RimM, the ribosome maturation factor, is a bacterial protein that helps the small ribosomal subunit mature; the version here comes from Actinomycetota, and the sequence may cover only one of its domains. The binder is a minibinder of 64 residues, built from three helices. Every structure, contact and change in binding described below is a computational model's prediction; none of it has been observed in an experiment.

Target sequence: MSSSSTDTAMSGSSAEPPTGARAFLEVGRIEKPHGVRGDVIVRLTTNRVERLAPGAVLHTPTGTLEVVASKSHHDRYLVTFAGVKGREGADELRGYSLWAPPLDDPDELWVHDLIGAEVVDAGGVHRGKVVEVLANPASDLLELDTGALVPVRFVTGVVARERVDVDVPDGLFELA

Starting binder: MRYWEYLLDPEGRKLMKEIGEVQEKAFKTKDKEKRKKFIKKWNELAKKIREYKKKYRKKYYRKR

A model of the two together, with the target as the first chain:
Amino acid sequence: MSSSSTDTAMSGSSAEPPTGARAFLEVGRIEKPHGVRGDVIVRLTTNRVERLAPGAVLHTPTGTLEVVASKSHHDRYLVTFAGVKGREGADELRGYSLWAPPLDDPDELWVHDLIGAEVVDAGGVHRGKVVEVLANPASDLLELDTGALVPVRFVTGVVARERVDVDVPDGLFELA
Amino acid sequence: MRYWEYLLDPEGRKLMKEIGEVQEKAFKTKDKEKRKKFIKKWNELAKKIREYKKKYRKKYYRKR
């Protein structure tokens, strides 16, 4: 078990990710465990403390974390995440970047509202289900279970987690 | 969701930059022949991205 400060400022997450995806913003980083109950020290990279409000859901390389509690801790925050138990559980999170969608954007398409939705083109043809949303500077890309990539700019309608209507240029759904 | 992990890898970042540039060109043109050319390039890049993601998953993660 290491009690020394860790090299949590590595350049592997917050400085390198492209900024083209408007769906997620980096909001902080988990620096180290705190105590023995599973709490962590988090450095925010935004001035919006509501990112750490109870109930907030933050994205990491391995999945999502829900905030149970947080409080100021010098120039950092002491955070309890749901399901993270003991120092070993907290240590597994060391160094992870935390990402969240923009706040107060009622028209923004949320990644997890798109996942699983059936994509239907302007002709009424079912083109597949959304399995992933890929960040891109020009327009985010819906990846379908067929392997097709559809820029979000062509989306004309959304029913969350059910249906995404698109109007795309001819040939966009032809993979070969 | 692991889409941004691909963007931390140089090969994935390059592929995403390339398909973004093609997207910009295809969006700005009204010339049907130029658009057809860019859509062909789009489909080629989509295939490369699919193959890259399969290689990346085998290297670091198991298929579900």

The site on the target combines strands and loops. Leu134, Leu141, Leu149 and Pro151 give it a nonpolar floor, while Pro169, Gly171 and Leu172 form a loop at one side. Charge is unevenly spread: Glu132 and Glu143 make one patch acidic, and Arg153 supplies a positive charge elsewhere. Exposed backbone at Leu149, Gly171 and Glu174 offers hydrogen-bonding partners.

The starting binder addresses this surface mainly with helices 2 and 3. From helix 2, Ile19 rests on the target's Leu141, Gln23 on Pro151 and Phe27 on Arg153. From helix 3, Trp42 covers several nonpolar residues, Asn43 bonds to loop backbone, and Lys53 forms salt bridges with Glu132 and Glu143. Helix 1 adds contacts through Tyr3, Trp4 and Leu8. This design is the first incumbent.

## Trial 1: R35V and N43Y

Both changes fall on helix 3. In the incumbent, Arg35 only grazes the target's Pro169, whereas the Asn43 side chain hydrogen-bonds to the backbone of Gly171 and Glu174. The pair R35V and N43Y is likely a setback, so the incumbent stays. The model gives no dependable placement for either new side chain. One plausible reason is that tyrosine, much larger than asparagine, cannot replace those backbone bonds, though the pair leaves the two effects unseparated.

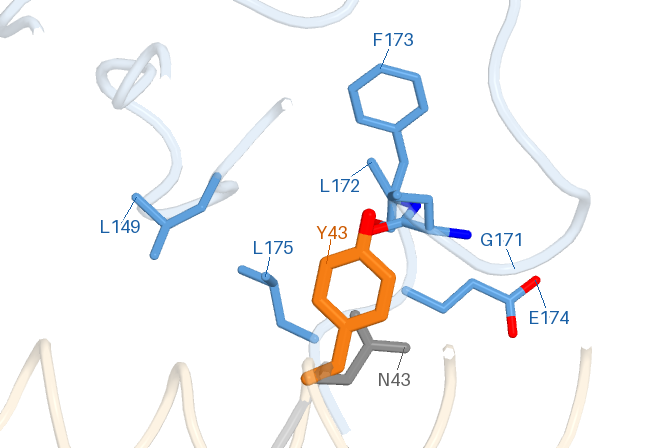
N43Y, old side chain gray and new one orange, with the variant laid onto the earlier design's pose and the target's Leu149, Gly171, Leu172 and Glu174 in blue. Here and below, any dashes link polar atoms that lie close in one sampled model; some don't hold up in repeat predictions, and the text doesn't count them.

## Trial 2: M1Y and A46L

Met1, in the loop before helix 1, lightly brushes the target's Val111, Ile115, Glu132 and Val133. Ala46, on helix 3, sits against Leu149. Binding affinity following M1Y and A46L turns out lower, by prediction, and the incumbent is kept. Neither new residue has a trustworthy modelled position. Leucine is bulkier than alanine and may crowd the surface at Leu149, but M1Y could equally be responsible.

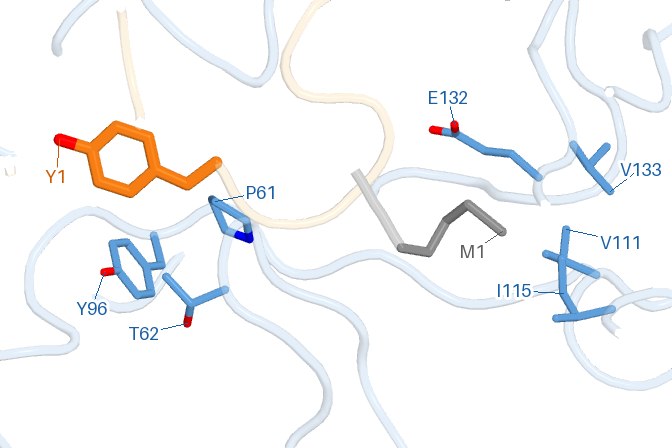
M1Y, with the variant laid onto the earlier design's pose and the target's Val111, Ile115, Glu132 and Val133 drawn.

## Trial 3: L8I and K53A

Leu8, on helix 1, contacts the target's Glu16 and Pro17. Lys53, on helix 3, forms salt bridges with Glu132 and Glu143 and lies along Glu143. Taken together, L8I and K53A are predicted to disfavor binding; the incumbent is unchanged. The new contacts cannot be read with confidence. Alanine has no charge to offer the two glutamates, which probably matters more than exchanging one nonpolar residue for another, yet the trial does not isolate it.

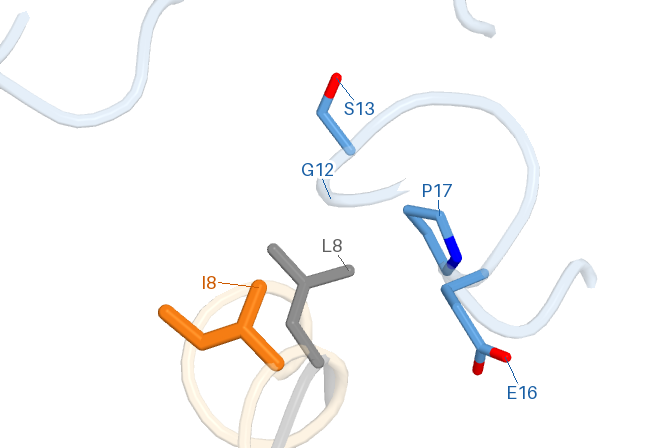
L8I, with the variant laid onto the earlier design's pose and the target's Gly12, Ser13, Glu16 and Pro17 drawn.

## Trial 4: Y3P

Tyr3, near the start of helix 1, touches the target's Phe24, Glu132, Val133, Leu134 and Ala135. The only change is Y3P, which is likely a wash, and the incumbent remains. The modelled pose shifts. Pro3 now meets Val111 and Val133, and its backbone pairs with that of Ala135. These replacement contacts may offset the loss of the broad aromatic side chain.

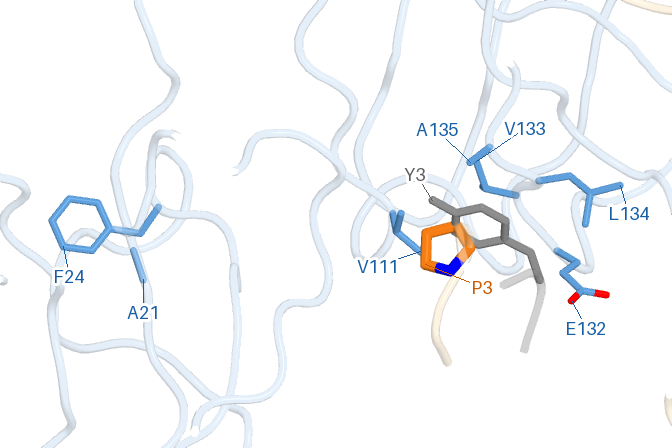
Y3P, with the target's Phe24, Val111, Val133, Leu134 and Ala135 among the residues drawn.

## Trial 5: L8F and Q23E

Leu8 again starts against the target's Glu16 and Pro17, and Gln23, on helix 2, against Pro151. Predicted binding affinity following L8F and Q23E turns out unchanged, so neither is carried forward. Phe8 holds no steady contact with the target. Glu23 gains a salt bridge with Arg153, a hydrogen bond to Asn136 and contact with Ala138, while Trp42 lets go of Leu172. The new charge pairing may be balanced by losses elsewhere.

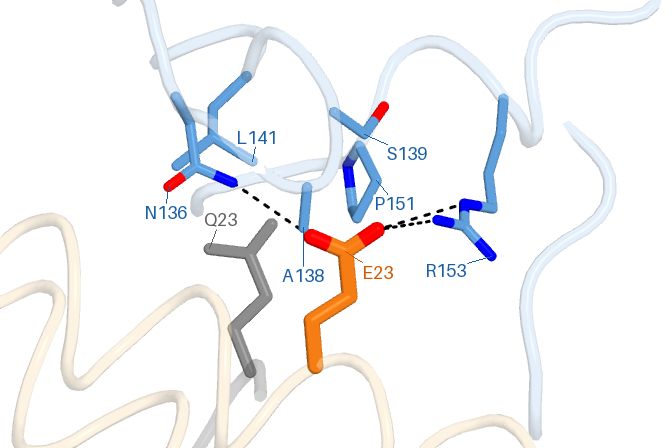
Q23E, with the target's Asn136, Ala138, Pro151 and Arg153 among the residues drawn.

## Trial 6: Q23M and K48Q

Gln23 is changed once more, here to methionine, alongside Lys48 on helix 3, which has no steady target contact. Taken together, Q23M and K48Q appear to favor binding in the model, and the double variant becomes the new incumbent. Met23 reaches the target's Ala138, Ser139, Pro151 and Arg153; Gln48 remains without steady contact. A flexible nonpolar side chain suits this largely nonpolar patch, which makes Q23M the likelier contributor, though the trial does not prove it.

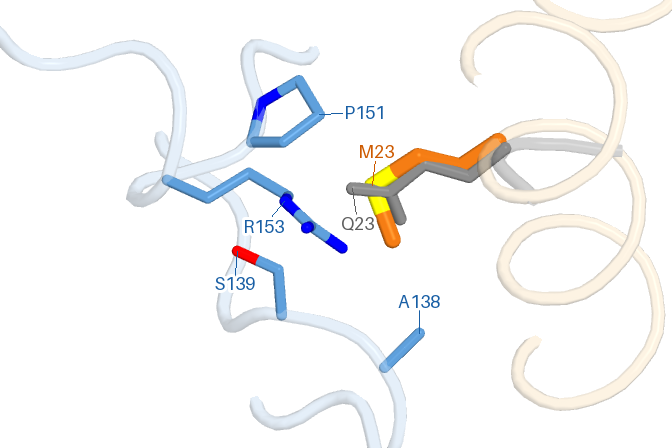
Q23M, with the old binder laid onto the new pose and the target's Ala138, Ser139, Pro151 and Arg153 drawn.

## Trial 7: I19R

Ile19, on helix 2, lies lightly against the target's Asn136, Leu141 and Leu149 in the new incumbent. I19R, the sole change, is likely a setback, and a large one; the incumbent holds. No reliable position emerges for Arg19. The probable reason is polarity: a charged side chain is poorly matched to a spot bordered by two leucines.

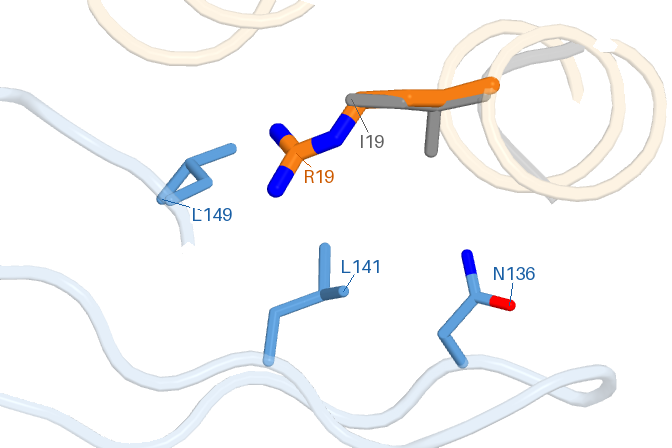
I19R, with the variant laid onto the earlier design's pose and the target's Asn136, Leu141 and Leu149 drawn.

## Trial 8: I49Y

On helix 3, Ile49 rests against the target's Leu149. Binding affinity following I49Y turns out unchanged in the prediction, and the incumbent stays. The pose moves, and Tyr49 settles on Leu134 instead. Nearby, Glu24 gains Ala138, Phe27 gains Pro151 and Lys47 gains Ala176. Tyrosine's aromatic ring can still cover a leucine, which may be why one contact substitutes for the other.

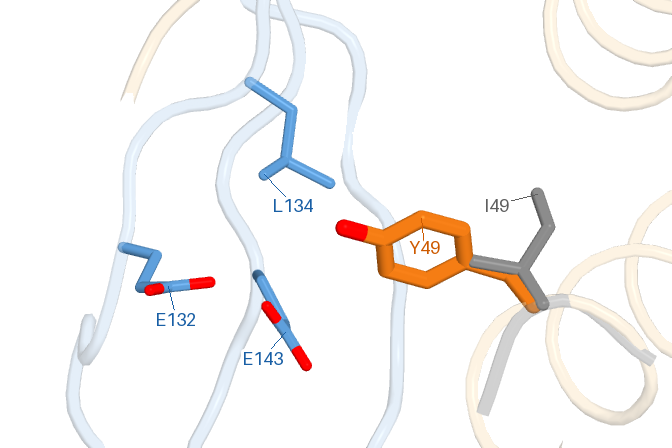
I49Y, with the old binder laid onto the new pose and the target's Glu132, Leu134 and Glu143 drawn.

## Trial 9: W4E and K53H

Trp4, on helix 1, just reaches the target's Ala135. Lys53 bridges to Glu132 and Glu143 and also touches Leu134. Taken together, W4E and K53H appear to disfavor binding strongly, according to the model, and the incumbent is retained. Neither new side chain can be placed with confidence. Histidine is less reliably positive than lysine, and W4E adds negative charge to the binder; either could weaken the match to an acidic patch.

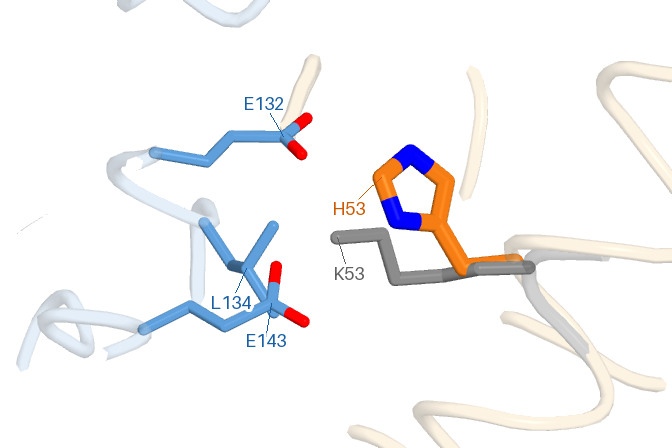
K53H, with the variant laid onto the earlier design's pose and the target's Glu132, Leu134 and Glu143 drawn.

## Trial 10: Y3F and M23D

Tyr3 now touches the target's Ala135 and pairs with it backbone to backbone, while Met23 covers Ala138, Ser139, Pro151 and Arg153. The pair Y3F and M23D is likely a wash, and the incumbent remains in place. Phe3 moves to Leu134, and Asp23 forms a salt bridge with Arg153. Phe27 gains Leu172, but Ile39 loses it, and Glu24 gives up its own salt bridge with Arg153. The charge pairing at Arg153 thus seems to be traded between residues rather than added.

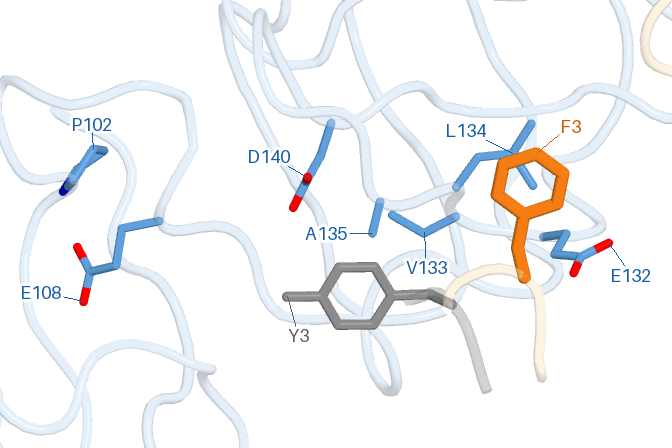
Y3F, with the target's Glu132, Val133, Leu134 and Ala135 among the residues drawn.

## Trial 11: A26L

Ala26 is on helix 2 and has no steady contact with the target. Binding affinity following A26L turns out higher, as predicted by the model, and this variant becomes the incumbent. Leu26 makes no steady target contact either. The pose shifts around it: Met23 gains Leu141, Glu24 gains Ala138 and Phe27 gains Ser139, while Glu24 loses its salt bridge with Arg153. The benefit therefore looks indirect, and the contacts do not show how the larger side chain produces it.

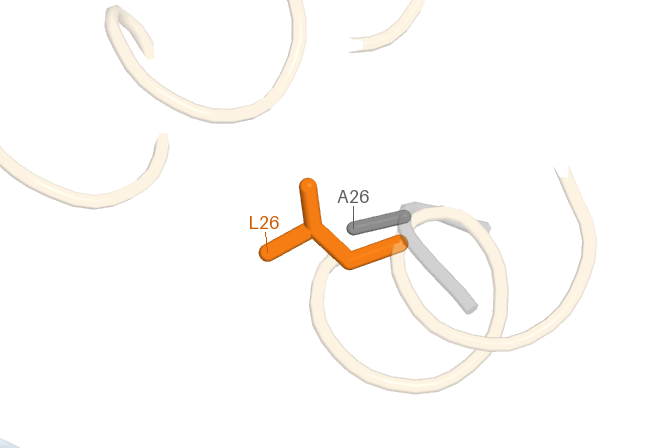
A26L, with the old binder laid onto the new pose; no target residue is close enough to be drawn.

## Trial 12: E24R and R64Q

Glu24, on helix 2, contacts the target's Ala138. Arg64, in the tail after helix 3, has no steady contact. Taken together, E24R and R64Q appear to be binding-neutral in the prediction, and the incumbent is not replaced. Although the pose shifts, Arg24 still sits on Ala138 and Gln64 still touches nothing steadily. Ala138 is uncharged, which may be why reversing the charge beside it costs little.

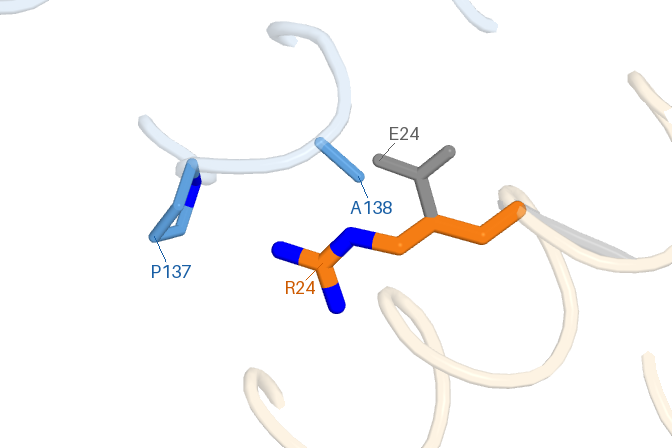
E24R, with the old binder laid onto the new pose and the target's Pro137 and Ala138 drawn.

## Trial 13: R35Y

Arg35, on helix 3, lies against the target's Pro169. R35Y, tried alone, is likely a setback, and a severe one, leaving the incumbent as it was. Tyr35 keeps the contact with Pro169, so the local view does not account for the result. The losses lie elsewhere: Phe27 parts from Ser139 and Pro151, and Ile39 from Leu172. The bulk of the aromatic ring may disturb these neighbors, but that is only an inference.

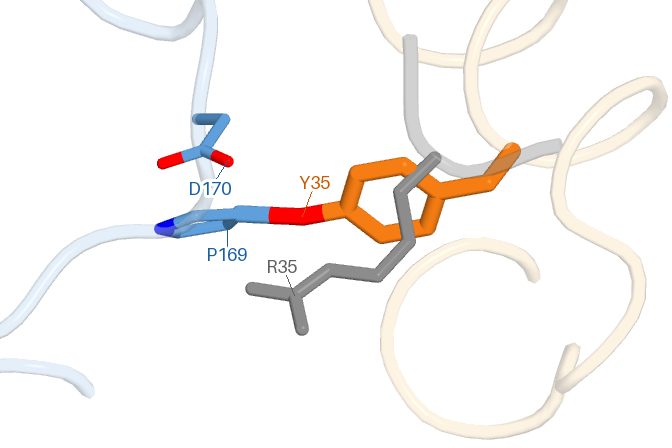
R35Y, with the target's Pro169 and Asp170 drawn.

## Trial 14: G20D

Gly20, on helix 2, skims the target's Asn136 and Ala138. Binding affinity following G20D turns out much lower in the model, and the incumbent is kept. Asp20 actually gains contacts, including hydrogen bonds to Asn136 and to the backbone of Ala138. Yet the pose shifts, Met23 loses Leu141, and Phe27 loses Ser139 and Pro151. A charged side chain where there was almost none probably costs more nonpolar contact than its new bonds repay.

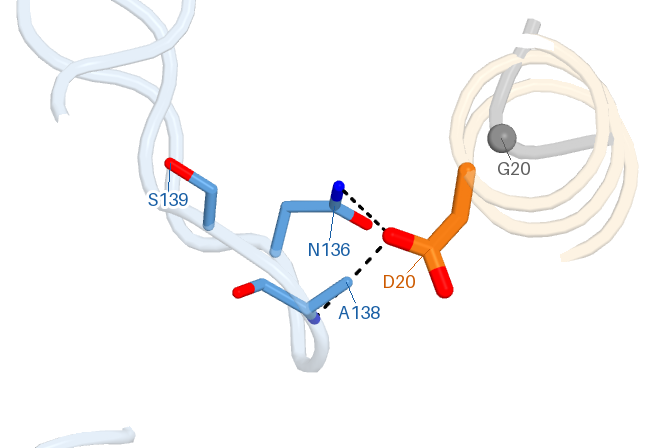
G20D, with the target's Asn136, Ala138 and Ser139 drawn.

## Trial 15: R2H and M23D

Arg2, in the loop before helix 1, barely meets the target's Thr46. Met23 now spans Asn136, Ala138, Ser139, Leu141 and Pro151. Taken together, R2H and M23D are predicted to disfavor binding, and the incumbent stays. His2 has no steady contact. Asp23 touches Pro151 and forms a salt bridge with Arg153, but Phe27 loses Ser139 and Pro151. One salt bridge may not repay the nonpolar cover given up, although R2H could contribute.

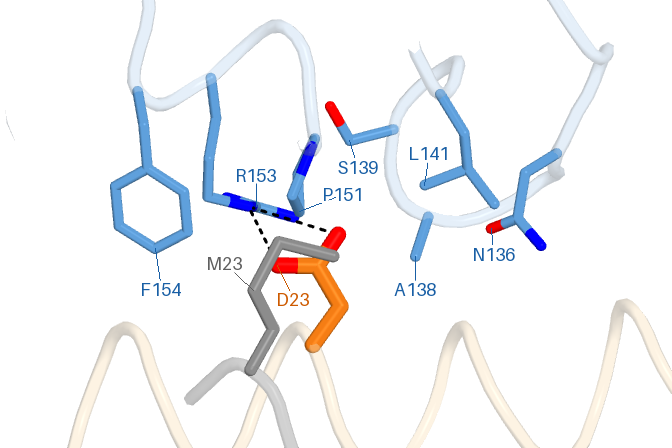
M23D, with the target's Asn136, Leu141, Pro151 and Arg153 among the residues drawn.

## Trial 16: R2N and R50L

Arg2 starts with the same faint touch on the target's Thr46. Arg50, on helix 3, contacts Gly147 and hydrogen-bonds to its backbone. The pair R2N and R50L is likely a wash, so the incumbent continues. Asn2 reaches Arg43 and Leu44, bonding to the latter's backbone, while Leu50 touches Glu143 and Gly147 without the former hydrogen bond. Gains near residue 2 may offset that loss, as well as the loss of Phe27's contact with Pro151.

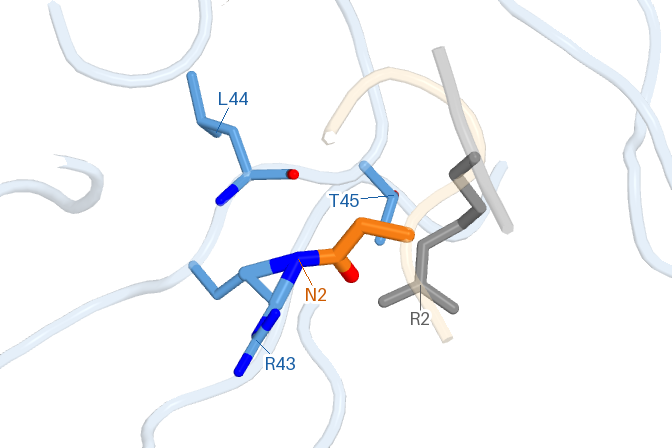
R2N, with the old binder laid onto the new pose and the target's Arg43, Leu44 and Thr45 drawn.

## Trial 17: R35E and W42H

Both changes are on helix 3. Arg35 contacts the target's Pro169; Trp42 covers Leu141, Leu149, Pro151 and Leu172 and hydrogen-bonds to the backbone of Leu149. Predicted binding affinity following R35E and W42H turns out higher, and the pair becomes the incumbent. Glu35 keeps Pro169. His42 keeps the backbone bond, Pro151 and Leu172, but gives up its contacts with the two strand leucines. Ile19 gains Leu141, and Leu26 gains Phe154. The smaller histidine may let helix 2 sit better, though the share owed to R35E is unknown.

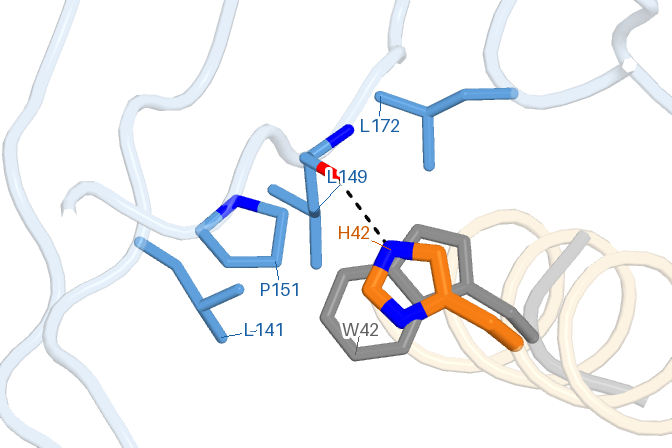
W42H, with the old binder laid onto the new pose and the target's Leu141, Leu149, Pro151 and Leu172 drawn.

## Trial 18: E24Q

Glu24 still rests on the target's Ala138. Taken on its own, E24Q appears to be binding-neutral in the model, and the incumbent is retained. The pose shifts, and Gln24 merely skims Ala138. Removing the charge seems to matter little beside an uncharged alanine.

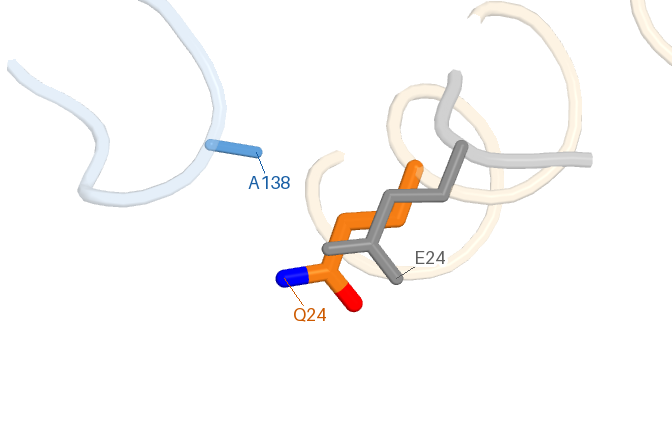
E24Q, with the target's Ala138 drawn.

## The best design and what the target wants

The overall best is the incumbent from trial 17, which carries Q23M, A26L, R35E, W42H and K48Q. Its predicted binding is far better than the starting design's, and its modelled interface is confident.

Final binder: MRYWEYLLDPEGRKLMKEIGEVMEKLFKTKDKEKEKKFIKKHNELAKQIREYKKKYRKKYYRKR

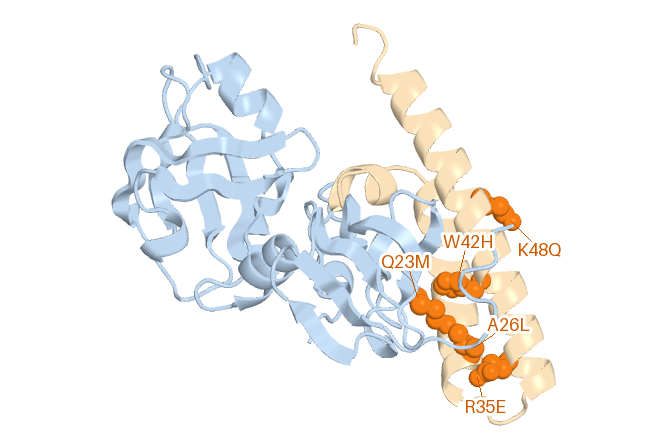
The whole final complex, with the target pale blue, the binder pale orange, and the side chains that differ from the start shown as orange spheres.

The predictions favor a binder that lays nonpolar side chains from helix 2 over the strands and uses helix 3 for charge pairing and backbone hydrogen bonds. On helix 2, position 19 wants a nonpolar residue facing the target's Leu141; arginine there, tested alone, is predicted to be far worse. Position 20 wants to stay small, since aspartate fares badly despite its added bonds. Position 23 suits methionine, which spans Asn136 to Pro151. Acidic residues there can reach Arg153, but in paired trials they bring no predicted gain and once accompany a loss. Leucine at position 26 helps in the model, by a route the contacts leave unclear. Phe27 covers Ser139, Pro151, Arg153 and Phe154, and its contacts often disappear in weaker variants. Position 24 is tolerant of charge.

On helix 3, position 53 most plausibly wants lysine, facing Glu132 and Glu143; both replacements are predicted to hurt, but each came with a second change. Asn43 is worth keeping for its bonds to the loop backbone at Gly171, Leu172 and Glu174, with the same caution. Position 42 needs a side chain that can bond to the backbone of Leu149, and histidine does so with less bulk than tryptophan. Position 35 accepts glutamate in the best design but not tyrosine. Position 46 probably wants to remain small, and position 49 takes either isoleucine or tyrosine. Arg50 bonds to the backbone of Gly147, yet a paired change to leucine is predicted to cost nothing overall.

Helix 1 matters less clearly: position 3 tolerates proline and, in a pair, phenylalanine. What the predictions advise against is charge placed among the strand leucines, bulk at positions 20 and 35, and trusting a new contact without checking what its neighbors lose.